The target is a TF-B3 domain-containing protein from the legume tribe Phaseoleae, and the sequence used here may cover just one domain of it. The site is a surface of strands, loops and a little helix, mixing charged and hydrophobic side chains.

Target sequence: MHASVDDEEEEGDESGELLPREFQKKIQDLNGCEVKFVTKKKLFSTDLNPKHARLSIPPTKIANRFLSQTEESSLEEGIRENGKLVGLSVTVLDPSLKEYKMSLKKWKMEKSNVYNLTKGWNQIVRHNDLQLHQTLQLWSFRVSSQLCFALVKI

The starting design is a helical minibinder of 94 residues: MKELKILNDLKDFLSFLRKFLKYLKGEGSIDYEEAFEKTSLVADMFYYFSEEFKGRKLTEEEKEKFKEAFKLSKAIFKKFEKLEKKYEEKEENQ

Computed backbone of the complex, before any changes:
């Protein structure tokens, strides 16, 4: 283990959180930019219940805004296929750096928004053996202006 | 500042809870998938506030609003449970 000084930089943002090196390299390989820490999410039983099949991102700890105005407007109107709300397509890197195509949905409250990541969440849970009360960091980044996320297990 | 944000978010959650409970009690049709997702959100948000208030001395306003959130969340879970049973009965009979 190299606990001593490693000259390689971890990418940080205004919140003071640091993105691990392996994620920085993966995002660079994808030509990603605009890396921002979004929030920490402690996994609750509802996130791990296969019937729910989603990661919930509550508004109360979002450190940085991650949506463009165009994306916010689209989520506000509701992105639908065959009349069914399907949300915004996003790429997500799981804790093992595997890429998933997921959907971001928005649920409005009076003054704030709650976001859900759906489609493929149960696979991420199984692949990474995610457990109750584990904490994930959510980071956002952009690849050719397309919104992406990274999930870092801490 | 952090305590003020948590209280403001709790007030916003209460407003959501009141609106959603009215929706579940209403005579209009209910979109089951939407109701399921929102009920799941209610559970998650309630757990979040429970964790934030754990081991902390609460103000009287925080106590009052958290008690109300608990009461509304319980009512929502009870209403959704009835809706879920009806939905499951339809699937079994089809």
């Amino acid at each position: 283990m190299h606990a001593s000084v490693d000259d390689e930089e971890e990418e940080g943002d205004e919140s003071g959180e640091l993105l691990p090196r392996e994620f920085q390299k993966k995002i660079q390989d994808l030509n990603g930019c605009e890396v921002k820490f979004v929030t920490k999410k402690k996994l609750f039983s509802t996130d791990l219940n296969p019937k729910h099949a989603r990661l919930s991102i509550p508004p109360t700890k979002i450190a940085n805004r991650f949506l463009s105005q165009t994306e916010e407007s689209s989520l506000e109107e509701g992105i639908r296929e065959n009349g069914k709300l399907v949300g915004l397509s996003v790429t997500v890197l799981d804790p093992s750096l595997k890429e998933y195509k997921m959907s971001l949905k928005k649920w409005k409250m009076e003054k704030s928004n709650v976001y859900n990541l759906t489609k493929g969440w149960n696979q991420i849970v199984r692949h990474n053996d995610l457990q109750l009360h584990q904490t994930l960091q959510l980071w956002s980044f952009r690849v050719s202006s397309q919104l992406c996320f990274a999930l870092v297990k801490i | 500042m952090k305590e003020l944000k948590i209280l403001n978010d709790l007030k916003d959650f209460l407003s959501f809870l009141r609106k959603f409970l009215k929706y579940l009690k209403g005579e209009g049709s209910i979109d089951y998938e939407e109701a399921f997702e929102k009920t799941s959100l209610v559970a998650d948000m309630f757990y979040y506030f429970s964790e934030e208030f754990k081991g902390r001395k609460l103000t009287e306003e925080e106590k009052e609003k958290f008690k109300e959130a608990f009461k509304l969340s319980k009512a929502i879970f009870k209403k959704f449970e009835k809706l879920e049973k009806k939905y499951e009965e339809k699937e079994e009979n089809q």

Nothing here is measured: all structures and outcomes are computed predictions. Each candidate makes replacements in the baseline, the best design so far.

## Candidate 1

K5→M/E51→K/E88→A changes a lysine resting on target T60, a glutamate salt-bridged to target K42 and another grazing target K51. In the prediction, this renders the binder far less sticky, with no reliable pose. Putting lysine opposite target K42 may turn attraction into repulsion.

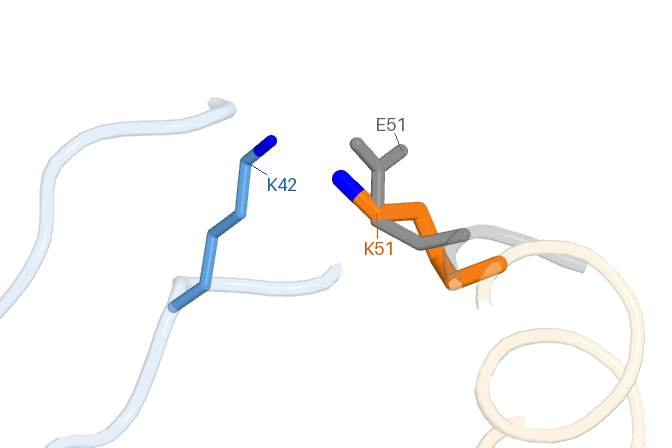
E51→K beside target K42, with the old side chain gray, the new one orange and the target blue. These views use one predicted model apiece and draw its polar contacts as dashes; some don't hold up in repeat predictions, and the text doesn't count them.

## Candidate 2

In K5→Q/A43→L/F49→L, K5 lies against target T60, A43 brushes target T46 and F49 has no lasting contact. Modelled in complex, the variant seems no different as a binder, so the baseline stays. L43 packs against target T46, while Q5 loses its contact and S40 a backbone hydrogen bond. Gains and losses may cancel.

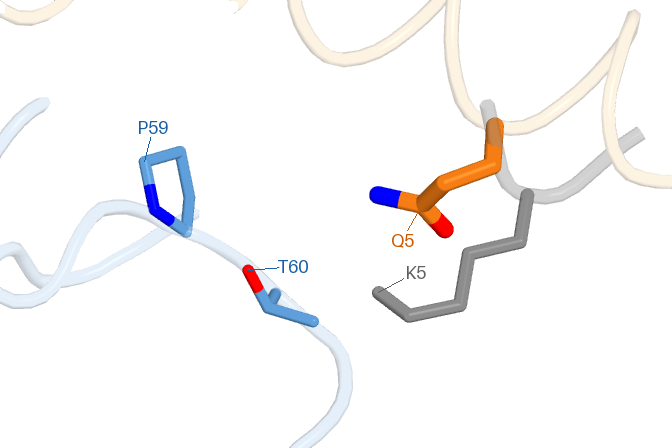
K5→Q with target P59 and T60.

## Candidate 3

D12→K/E51→W/E52→D alters an aspartate hydrogen-bonded to the target's E110–S112 turn and the salt-bridge partners of target K42 and K61. According to the model, binding decreases sharply, and no convincing complex forms. Lysine cannot accept hydrogen bonds as aspartate does, though any of the replacements could contribute.

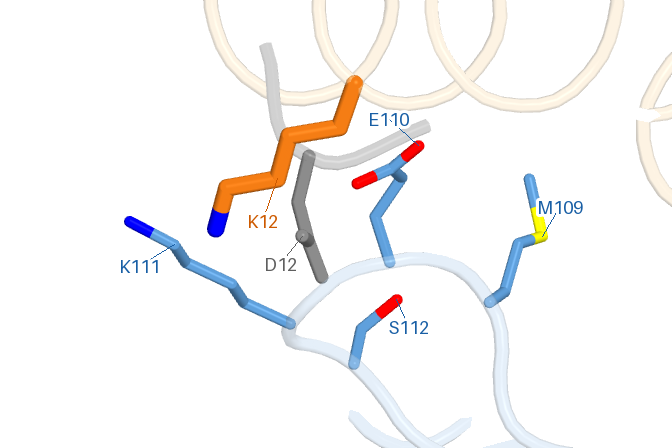
D12→K with target M109 through S112.

## Candidate 4

E33→W/K38→V/E52→V replaces helix 2 residues touching target K84, W107 and K61, respectively. Predicted affinity is much lower than the baseline's, and the pose is uncertain. Valine loses the salt bridge at 52 and is a poor helix former, and either could matter.

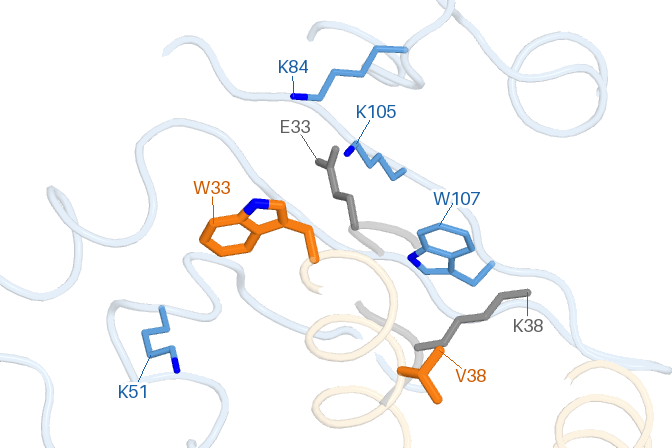
E33→W/K38→V, overlaid on the earlier pose, with target K51, K84, K105 and W107.

## Candidate 5

Next is S40→G/Y48→H/E68→Y. S40 hydrogen-bonds to target H52 and R54, Y48 meets target F44, T60 and K61, and E68 has no steady partner. Predicted binding goes up, and all three replacements enter the baseline.

G40 only skims the target. H48 packs on target P58 and keeps the hydrogen bond to T60, while binder D9 gains one to target S112. Y68 makes no stable contact. Smaller side chains may let helix 2 settle better, but no replacement is tested alone.

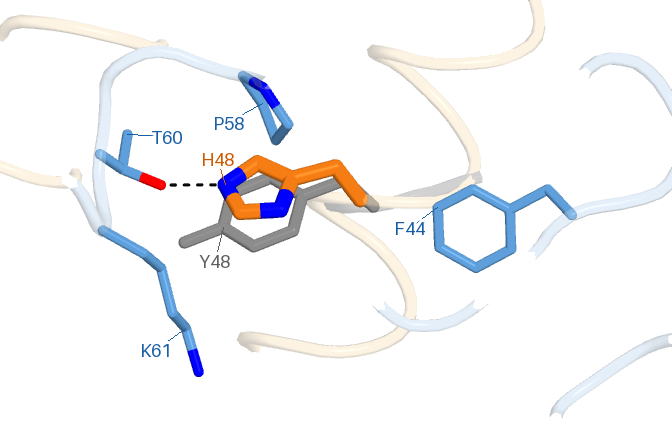
Y48→H with target F44, P58, T60 and K61.

## Candidate 6

E37→D/D44→E/E52→K changes three acids: E37 against target W107, D44 bonded to target T46, R54 and S56, and E52 paired with target K61. The computed verdict is strongly destabilizing, with no trustworthy pose. A longer acid at 44 may clash with nearby target D47, and K52 may repel target K61.

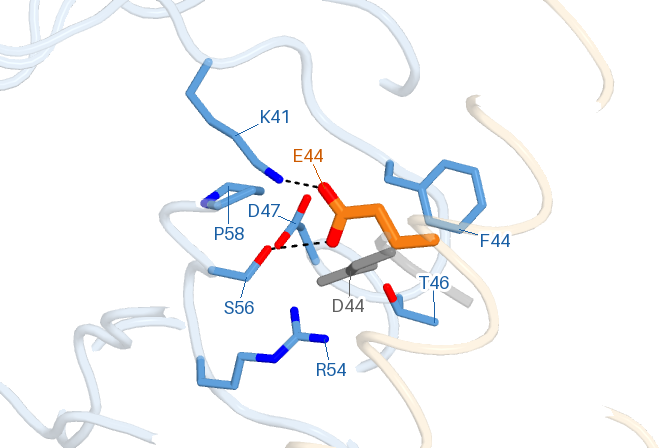
D44→E among target T46, D47, R54 and S56.

## Candidate 7

F16→Y/F36→M/L41→M exchanges hydrophobic residues that lie on the target's M109, K51 and H52, and V114, respectively. The modelled binder becomes much less sticky and finds no dependable position. These are mild chemical changes, so at least one site may be sensitive to shape.

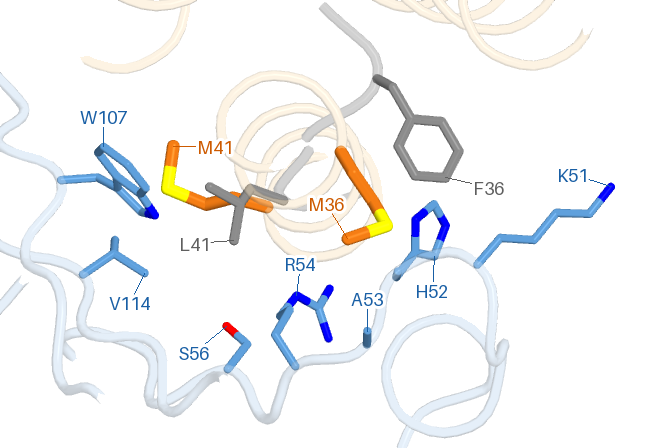
L41→M/F36→M with target K51, H52, W107 and V114.

## Candidate 8

K5→F/K38→I/D44→Y replaces the residues on target T60 and W107, plus the aspartate bonded to target T46, R54 and S56. The variant looks a far weaker binder in the model, which cannot place it reliably. Tyrosine may be too bulky for the polar cluster around position 44.

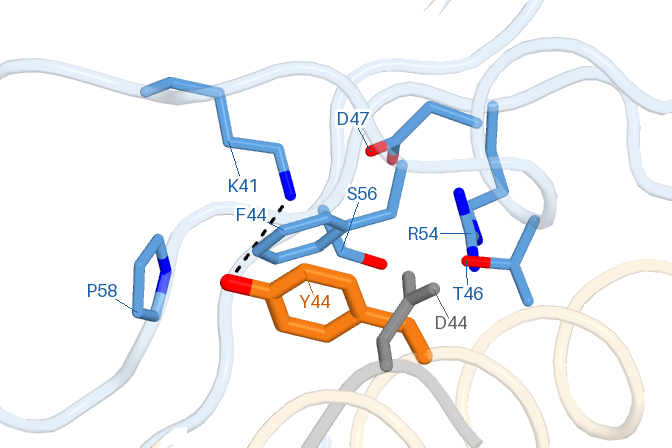
D44→Y among target T46, D47, R54 and S56.

## Candidate 9

D12→E/K19→M/E33→Q lengthens the acid at the target's E110–S112 turn and neutralizes the salt-bridge partners of target E110 and K84. According to the prediction, binding decreases greatly, leaving the pose unresolved. Losing both charge pairs could contribute, as could the extra length at 12.

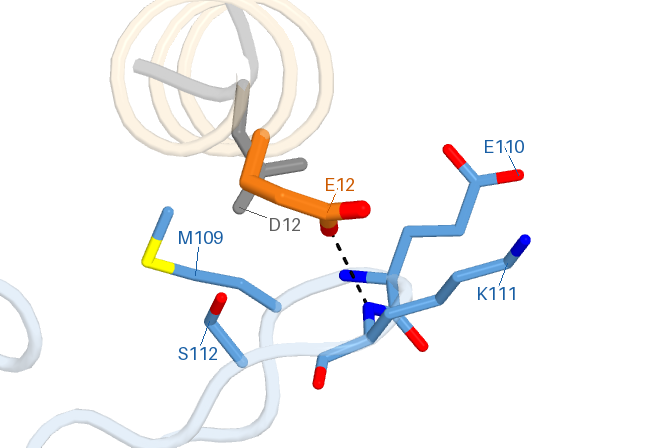
D12→E with target M109 through S112.

## Candidate 10

K19→R/F36→M changes the lysine paired with target E110 and the ring lying on target K51 and H52. Expected affinity is far below the baseline's, with no credible complex. Arginine keeps the charge, and F36→M also appears in candidate 7, so suspicion falls on the lost ring.

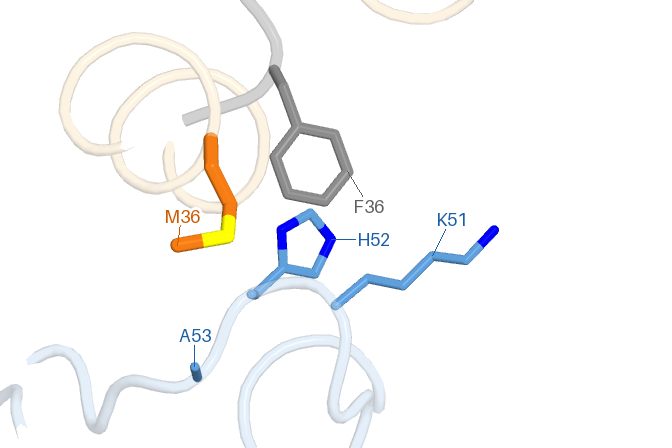
F36→M with target K51, H52 and A53.

## Candidate 11

In K5→E/D44→N/Y47→Q, K5 touches target T60 and Y47 packs on target F44. D44 bonds to target T46, R54 and S56 but sits close to the like charge of target D47. Modelled binding goes up substantially, making this the new baseline.

N44 hydrogen-bonds to target K41, T46 and D47, Q47 still rests on target F44, and E5 has no steady contact. Asparagine is about the size of aspartate but is neutral and can donate hydrogen bonds. It plausibly turns a repulsive neighbour into a partner, although the other replacements may share the credit.

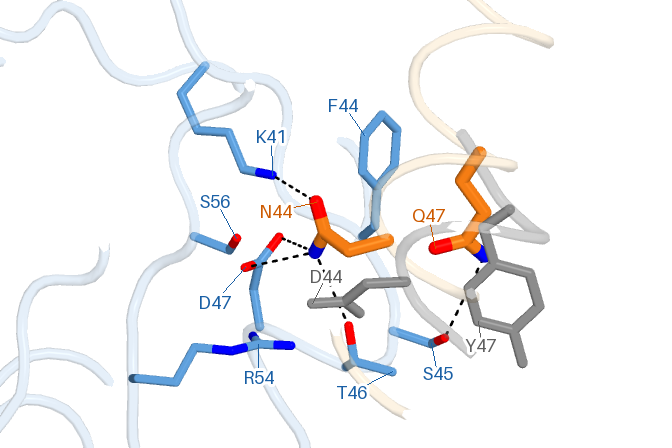
D44→N/Y47→Q with target K41, F44, T46 and D47.

## Candidate 12

M1→R/D12→K/E34→A alters two residues without steady contacts, plus the aspartate holding the target's E110–S112 turn. The predicted effect is heavily destabilizing, and the binder has no settled pose. With D12→K also present in candidate 3, lysine at this turn is the likeliest cause.

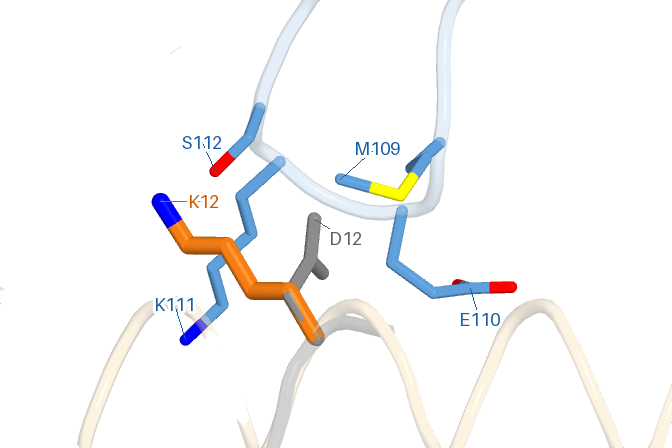
D12→K, overlaid on the earlier pose, with target M109 through S112.

## Candidate 13

F36→Q/L41→S puts polar groups where F36 packs on target K51 and H52, and L41 on target W107. This renders the binder far less sticky in the model.

Q36 hydrogen-bonds to the backbone of target K51, and S41 to target S56 and N116. However, the packing on target H52 and W107 goes, and binder D9 and F13 lose contacts. New hydrogen bonds apparently do not repay the lost hydrophobic fit.

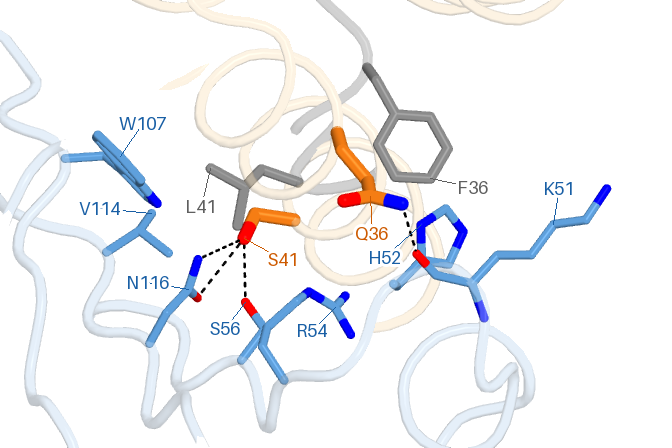
L41→S/F36→Q with target K51, H52, S56, W107 and N116.

## Candidate 14

D9→L/L83→I/E88→K changes an aspartate that touches target P59 and hydrogen-bonds to T60 and S112, along with two helix 3 residues lacking steady contacts. The modelled variant seems a much weaker binder, with no clear docking position. Leucine cannot make those side-chain hydrogen bonds, which may explain the drop.

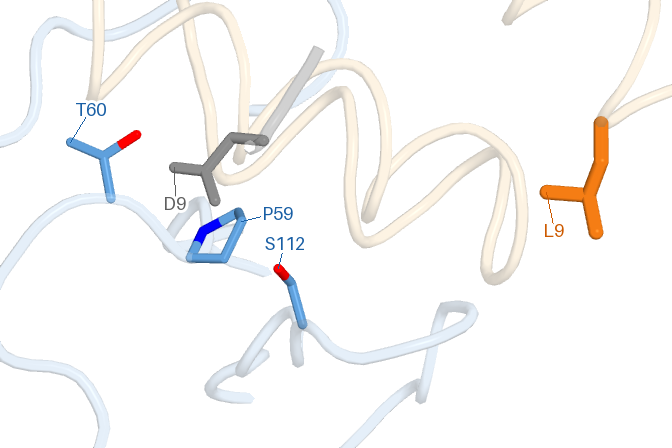
D9→L, overlaid on the earlier pose, with target P59, T60 and S112.

## Candidate 15

D9→Q/D12→N/K38→V neutralizes both aspartates bonded to target S112 and replaces a lysine grazing target W107. According to the model, binding decreases steeply and no pose is convincing. Positions 9 and 38 have each changed in earlier losses, so the cause remains ambiguous.

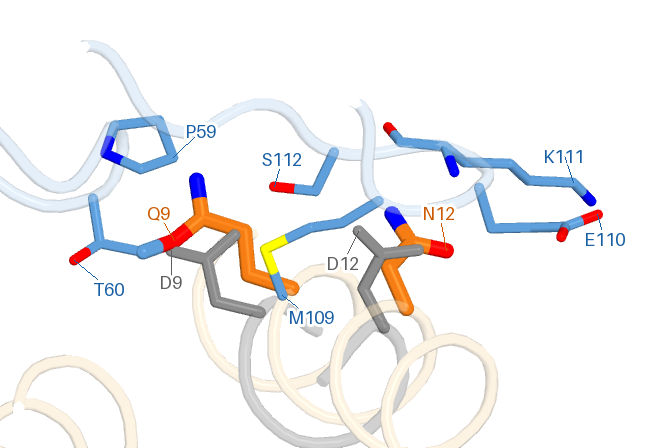
D12→N/D9→Q with target P59, T60 and M109 through S112.

## Candidate 16

In K2→E/D12→E/F36→Y, K2 brushes target G12, D12 holds the target's E110–S112 turn, and F36 lies on target K51 and H52. Computed affinity is much lower than the baseline's.

E2 gains a salt bridge to target K61, and Y36 bonds to the backbone of target K51 but leaves H52. E12 still grips the turn, yet loses target M109, as does F13, and D9 loses its hydrogen bonds. The longer side chains may nudge the helices out of place.

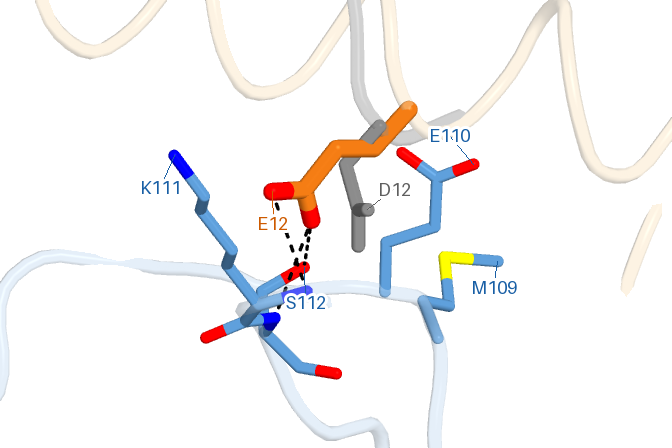
D12→E with target M109 through S112.

## Candidate 17

D12→N/S15→K changes the aspartate at the target's E110–S112 turn and a serine that just reaches target E110. Predicted binding goes up, and both replacements join the baseline.

N12 packs along target M109 through S112, hydrogen-bonding to S112 and the K111 backbone. K15 lies against target E110 and M45 gains target W107, though H48 loses its bond to target T60. Removing negative charge and adding positive charge plausibly suits target E110. D12→N is also in candidate 15, so its value may depend on the accompanying residues.

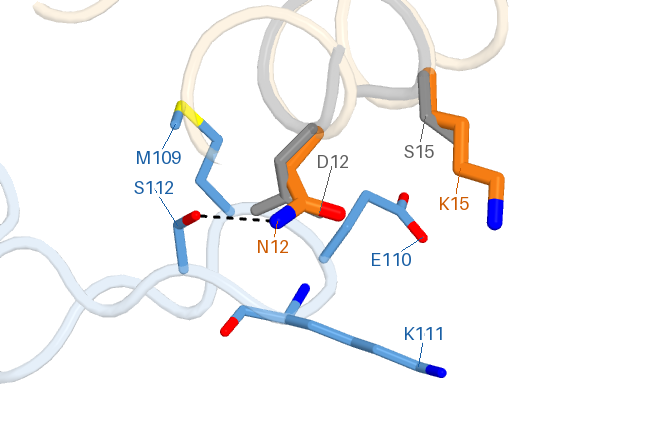
D12→N/S15→K with target M109 through S112.

## Candidate 18

R18→E/N44→D/Q47→E introduces acids in place of R18, which has no steady contact, N44, bonded to target K41, T46 and D47, and Q47, resting on target F44. The model's verdict is strongly destabilizing.

D44 forms a salt bridge with target K41 but again faces the like charge of target D47. E47 adds a hydrogen bond to target S45, E18 stays out of contact, and N12 and F16 lose contacts. Together with candidate 11, this suggests the patch prefers neutral amides to acids.

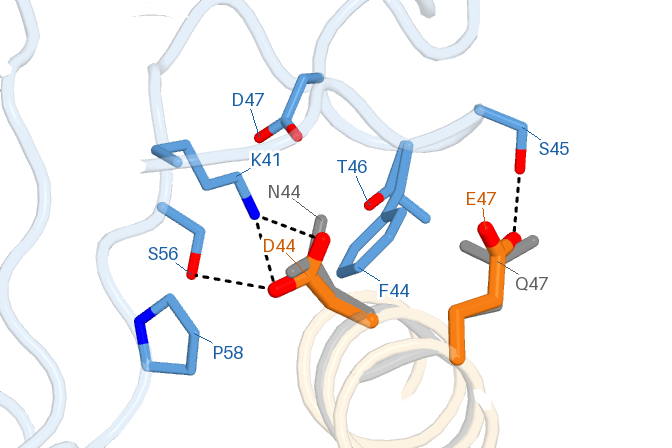
N44→D/Q47→E with target K41, F44, S45, T46 and D47.

## What the target wants

The best design is candidate 17, which also carries the replacements from candidates 5 and 11. It is predicted to bind far better than the start, with a confidently modelled interface.

Final sequence: MKELEILNDLKNFLKFLRKFLKYLKGEGSIDYEEAFEKTGLVANMFQHFSEEFKGRKLTEEEKEKFKYAFKLSKAIFKKFEKLEKKYEEKEENQ

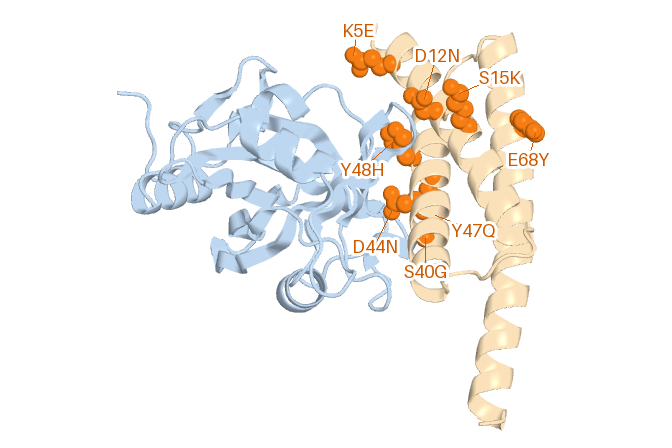
The final complex, with the target pale blue, the binder pale orange and side chains that differ from the start as orange spheres.

On helix 1, the predictions favor short hydrogen-bonding side chains, D9 and N12, at target S112 and its turn, with K15 and K19 beside target E110. Binder F13, F16, L41 and M45 supply hydrophobic cover for target W107 and M109.

On helix 2, they favor F36 against target K51 and H52, and neutral N44 among target K41, T46 and D47. Around these, G40 offers backbone hydrogen bonds, Q47 and H48 rest on target F44 and P58, and E51 pairs with target K42.

The predictions disfavor long side chains at 12, acid or bulk at 44, and trading F36 or L41 for polar groups. Every candidate that changes D9, K38, E51 or E52 also fares poorly. Because replacements always come in groups, each preference for a single position remains an inference.